How does a small protein hold on to a surface made of both strands and helices? Strands offer backbone hydrogen bonds, but only to a partner in register, and the side chains around them mix oily groups that favor burial with charges that resist it. That was the problem posed by our target, a DNA-directed DNA polymerase from Marinomonas sp. GJ51-6, or possibly one domain of it.

The target sequence was: MHVCSNGASDYAQLNSYLELEFEQVYDRFFMPTIRGQEEGSKKRYAGRSKGKLVFKGLEAARSDWTPLARQFQRTLFEKIFNDENPIPYIQDTIEKLRAGQYDELLVYSKQLSRPLSSYTKNKPPHVRAAAIIDQKRAELGQPLEYDKGRKRVYYVYQTTGVIPYETTDDLVHLDYEHYIEKQIEPIAESILPFFHTNMESILSQQISLL

The starting minibinder, 69 residues long, was: MLFDYAVLITFKTKKGKPVHFIYPINPDEDISTTETESIDDDYEAELEVKYNAKTGELDYEVFVRKKKN

Every structure and binding effect here was a computer's prediction, presumably a reasonable guess, and none was measured. A script chose the mutations, making each mutant from the best design so far, which I'll call the template. Mutated residues always belonged to the binder.

## Mutant 1

Glycine in place of Met1, glutamate in place of His20 and aspartate in place of Glu61 added up to a predicted improvement. The starting design had no reliable docked position. Now Gly1, on strand 1, made a backbone hydrogen bond with target Met31, Glu20 on strand 3 formed a salt bridge with target Lys56, and Asp61 grazed target Asn6. The credit couldn't be divided, and all three entered the template.

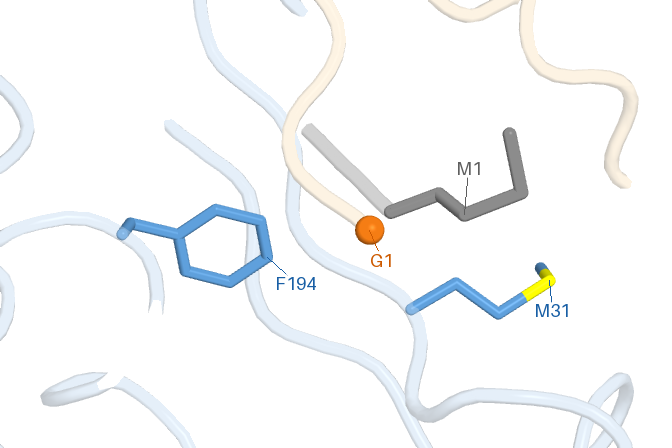
Glycine in place of Met1 near target Met31 and Phe194, with the old side chain gray, the new one orange and target residues blue. Here and below, any dashes link polar atoms that lie close in one sampled model; a bond that most other predictions lack is treated as absent in the text.

## Mutant 2

Glycine in place of Leu2 left the predicted hold looser than the template's. Leucine had rested against target Phe30, Ile80 and Phe194, and without it the model couldn't place the binder with confidence. That hydrophobic patch apparently needed a side chain to cover it. We kept leucine.

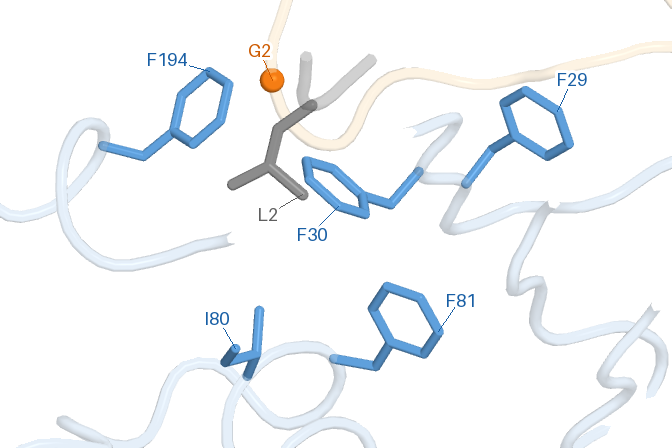
Glycine in place of Leu2, with target Phe30, Ile80 and Phe194.

## Mutant 3

If I had to sum up the prediction for glutamate in place of Phe11 with phenylalanine in place of Ile22, I'd say far worse. Phe11, on strand 2, had lain against target Leu18, Glu19 and Leu20, while Ile22, on strand 3, nestled among target Tyr26, Phe29, Met31, Lys42 and Tyr45. No dependable pose remained. A charge beside leucines or a ring in a snug site could each have been responsible, and both were discarded.

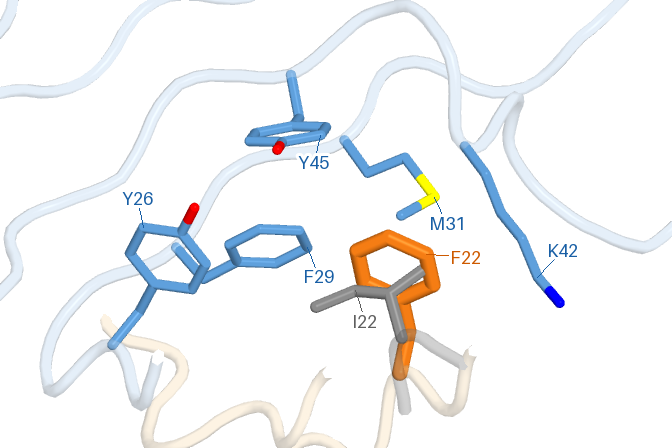
Phenylalanine in place of Ile22, with target Tyr26, Phe29, Met31, Lys42 and Tyr45.

## Mutant 4

With arginine in place of Glu20 and tyrosine in place of Phe63, the binder was expected to associate less readily than the template. Its placement became uncertain, taking with it the salt bridge to target Lys56 and Phe63's contact with target Tyr11. I'd suspect repulsion between arginine and lysine, though the tyrosine wasn't tested alone. The template stood.

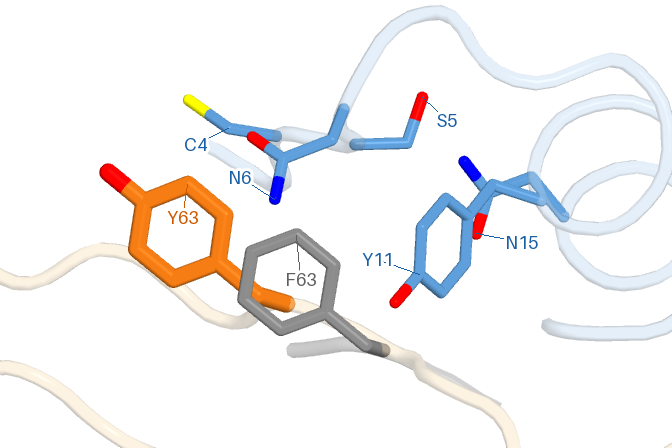
Tyrosine in place of Phe63, with target Asn6, Tyr11 and Asn15.

## Mutant 5

The computed verdict on phenylalanine in place of Leu2, leucine in place of Tyr5 and tyrosine in place of Phe11 was an improvement. Phe2 kept leucine's partners and also reached target Phe77, Phe81 and Ile191. Leu5 only brushed the target, like its predecessor, and Tyr11 retained the old ring's contacts. Elsewhere, binder Thr13 met target Tyr17, and binder Leu8's side chain left target Gln24. Fuller coverage of the hydrophobic patch seemed the likeliest cause, though unproven, and all three were carried forward.

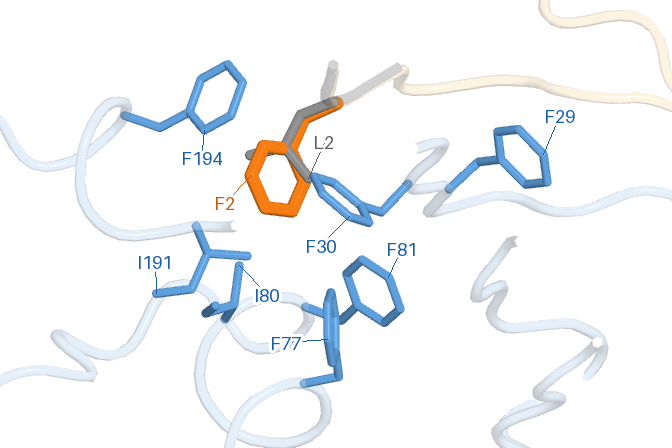
Phenylalanine in place of Leu2, with target Phe30, Phe77, Ile80, Phe81, Ile191 and Phe194.

## Mutant 6

Alanine in place of Val49 tightened the modelled hold. Neither residue, on strand 5, touched the target consistently, and binder Thr13 and Phe63 actually lost their packing against target Tyr17 and Tyr11, respectively. The contacts didn't explain the gain, but alanine joined the template.

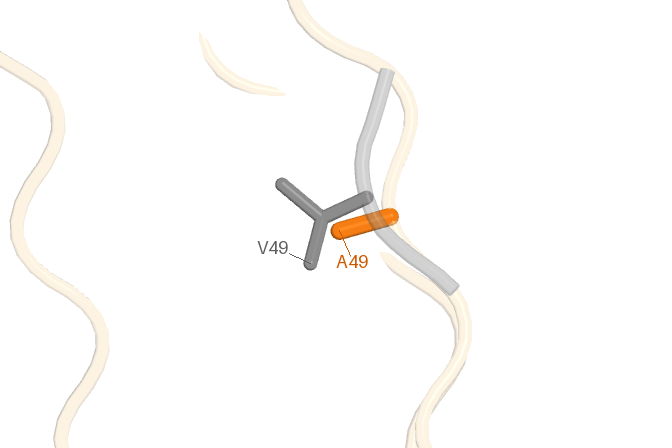
Alanine in place of Val49, with no target residue close enough to draw.

## Mutant 7

Tyrosine in place of Phe2, together with phenylalanine in place of Thr10, was predicted to be much worse. The binder lost any trustworthy pose. Phe2 had occupied the hydrophobic patch, where a hydroxyl might be costly to bury. Thr10 had sat against target Glu21 and Phe22, hydrogen-bonded backbone to backbone, and a bulky ring might have disturbed that pairing. We kept neither.

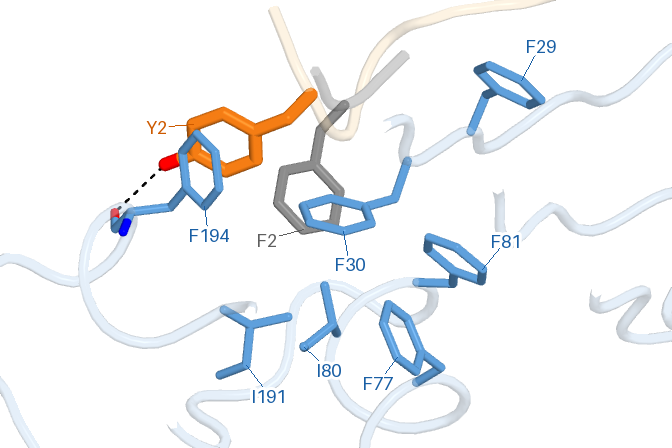
Tyrosine in place of Phe2, with target Phe30, Phe77, Ile80, Phe81, Ile191 and Phe194.

## Mutant 8

With valine in place of Ala6, the modelled binder associated about as readily as the template. This strand 2 residue kept its backbone bond to target Tyr26 and its contact with target Phe29, but stopped packing against Tyr26. Nearby contacts reshuffled, with binder Ile22 trading target Tyr26 and Lys42 for Lys43. Gains and losses perhaps cancelled, and alanine stayed.

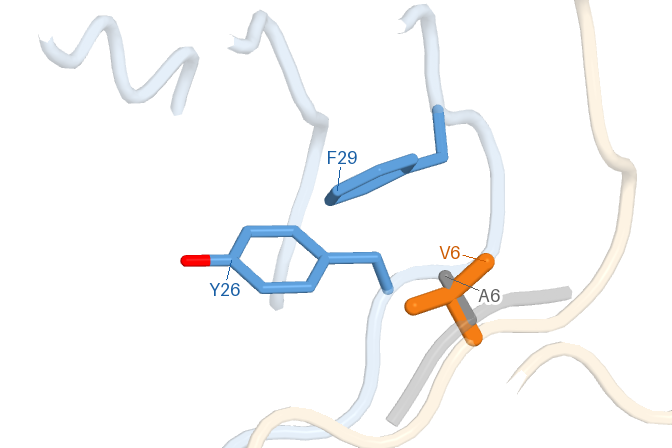
Valine in place of Ala6, with target Tyr26 and Phe29.

## Mutant 9

Leucine in place of Ile25 and lysine in place of Phe63 amounted to a predicted step forward. Position 25 made no lasting target contact either way. On strand 6, Phe63 had by now only skimmed target Tyr11, and lysine found no steady partner in this model. The interface offered no clear reason for the result. Both mutations were adopted.

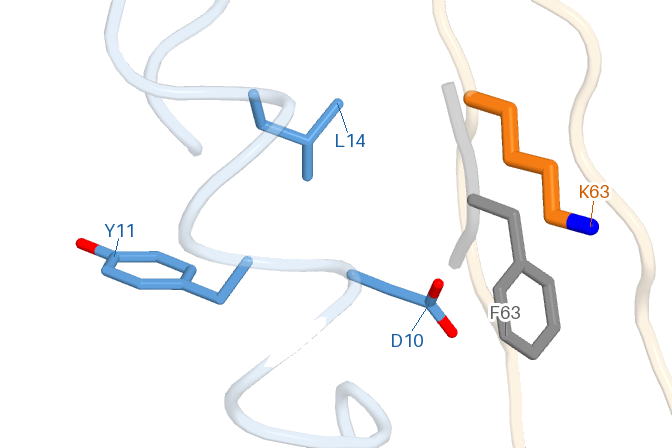
Lysine in place of Phe63, with target Asp10, Tyr11 and Leu14.

## Mutant 10

Histidine in place of Leu8, phenylalanine in place of Val19 and tyrosine in place of Leu58 left the predicted grip far looser. His8 kept the backbone bond to target Gln24 and gained a hydrogen bond to target Tyr26, but gave up leucine's packing against target Phe22. Neither new aromatic at 19 or 58 engaged the target, and binder Ile22 and Pro24 each lost some packing. A polar bond may have been poor payment for hydrophobic contact, or the added rings may have strained the fold. All were dropped.

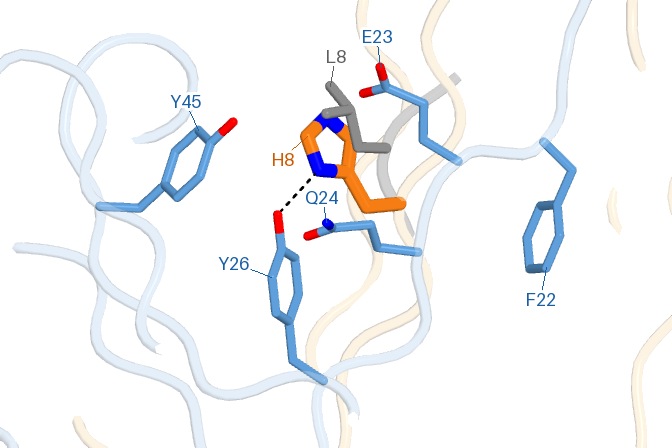
Histidine in place of Leu8, with target Phe22, Gln24 and Tyr26.

## Mutant 11

My summary of the forecast for asparagine in place of Thr13, leucine in place of Tyr51 and leucine in place of Glu57 would be far worse. Loop residue 13 still just grazed target Tyr17 and Leu18. Leu51 brushed target Met1 and Leu57 settled against target His2, while binder Val64 lost target Leu18 and binder Val19 gained it. These modest shifts didn't account for so large a decline, and the template was unchanged.

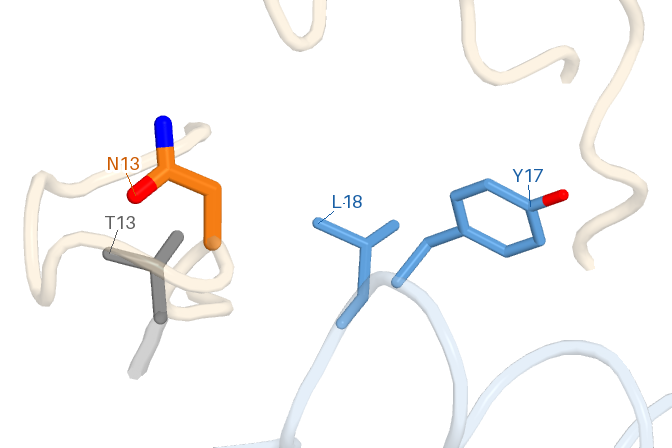
Asparagine in place of Thr13, with target Tyr17 and Leu18.

## Mutant 12

Given tyrosine in place of Phe3 and isoleucine in place of Tyr23, the binder was expected to associate more readily. Tyr3 preserved both the backbone bond and the packing with target Phe29, while position 23 stayed out of contact. Binder Val19 picked up target Leu18, and binder Pro24 let go of target Met31. No single cause stood out, and the pair entered the template.

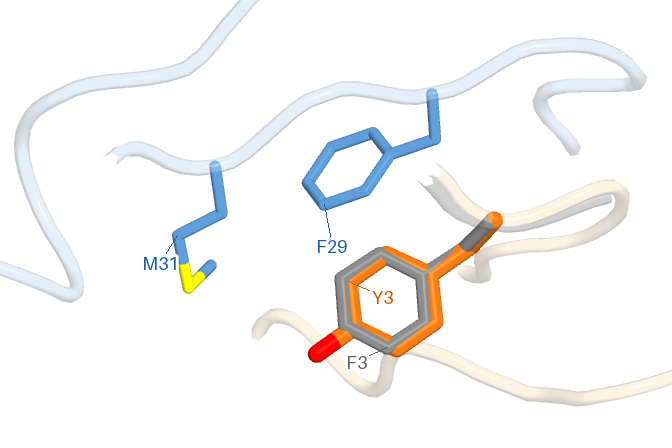
Tyrosine in place of Phe3, with target Phe29 and Met31.

## Mutant 13

Valine in place of Asp61 came out as a neutral change in the prediction. Aspartate, on strand 6, had only fleeting contact with target Gly7 and Ser9, and valine had no stable partner. The charge apparently contributed little, but aspartate remained.

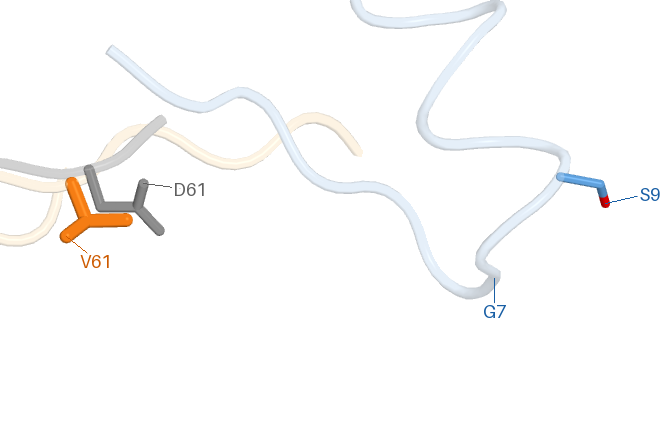
Valine in place of Asp61, with target Gly7 and Ser9.

## Mutant 14

Valine in place of Phe2, aspartate in place of Glu20 and lysine in place of Glu57 greatly loosened the computed hold. Of the whole hydrophobic patch, Val2 reached only target Phe30. Asp20 preserved the salt bridge to target Lys56, and Lys57 brushed target His2 and Cys4. The uncovered patch was the likeliest culprit, consistent with the earlier glycine result. None was kept.

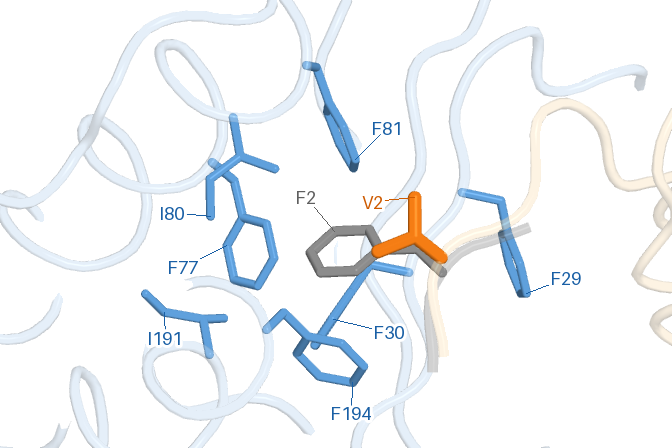
Valine in place of Phe2, with target Phe30, Phe77, Ile80, Phe81, Ile191 and Phe194.

## Mutant 15

In a word, the prediction for threonine in place of Val62 was neutral. Valine had lightly touched target Leu14 and Leu18, and threonine did the same with target Asp10 and Leu14. A similar shape at a marginal contact presumably mattered little, so valine stayed.

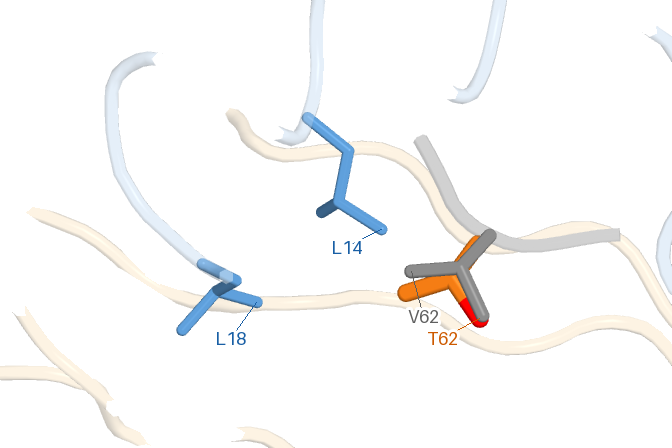
Threonine in place of Val62, with target Leu14 and Leu18.

## Mutant 16

With phenylalanine in place of Tyr51 and glutamate in place of Asp61, predicted association was much like the template's. Phe51 gained packing against target Met1, Glu61 against target Asn6, and binder Pro24 regained target Met31. These additions seemed to buy little, and neither mutation was retained.

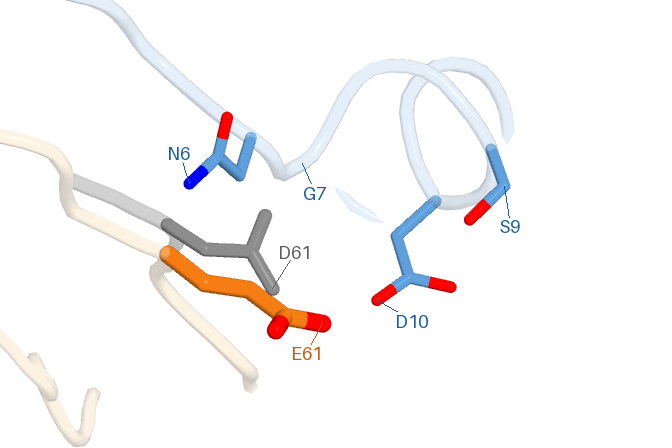
Glutamate in place of Asp61, with target Asn6, Gly7, Ser9 and Asp10.

## What the target wanted

The best design was mutant 12, predicted to be far better than the start and to have a confident interface.

Its sequence was: GFYDLAVLITYKTKKGKPVEFIIPLNPDEDISTTETESIDDDYEAELEAKYNAKTGELDYDVKVRKKKN

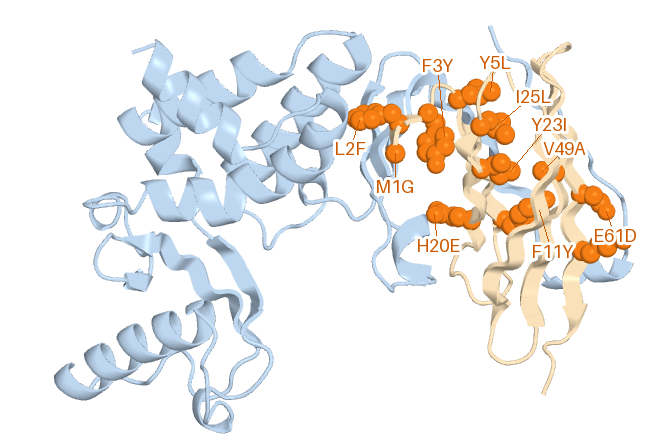
The final complex, with the target pale blue, the binder pale orange and side chains that differ from the start as orange spheres.

The predictions favored a binder that paired its backbone with the target's strands, using Gly1, Tyr3, Ala6, Leu8, Thr10 and Lys12 along the target stretch from Glu19 to Met31. The clearest side-chain preference was a large hydrophobe at binder position 2, ideally phenylalanine, covering the patch around target Phe30 and Phe194.

The favored design also had aromatic rings at positions 3 and 11, against target Phe29 and Leu18, and aliphatic side chains at 8 and 22, against target Phe22 and the cluster around Tyr26. An acid at 20 faced target Lys56. Binder Glu35 paired with target Lys42, and Tyr43, Tyr60 and Val64 added packing, though none of these was varied. Positions 6, 61 and 62 tolerated the substitutions tried.

The predictions argued against a small side chain at position 2. More tentatively, since these came in combinations, they disfavored a hydroxyl there, histidine at 8, rings at 10 or 22, an acid at 11 and a positive charge at 20.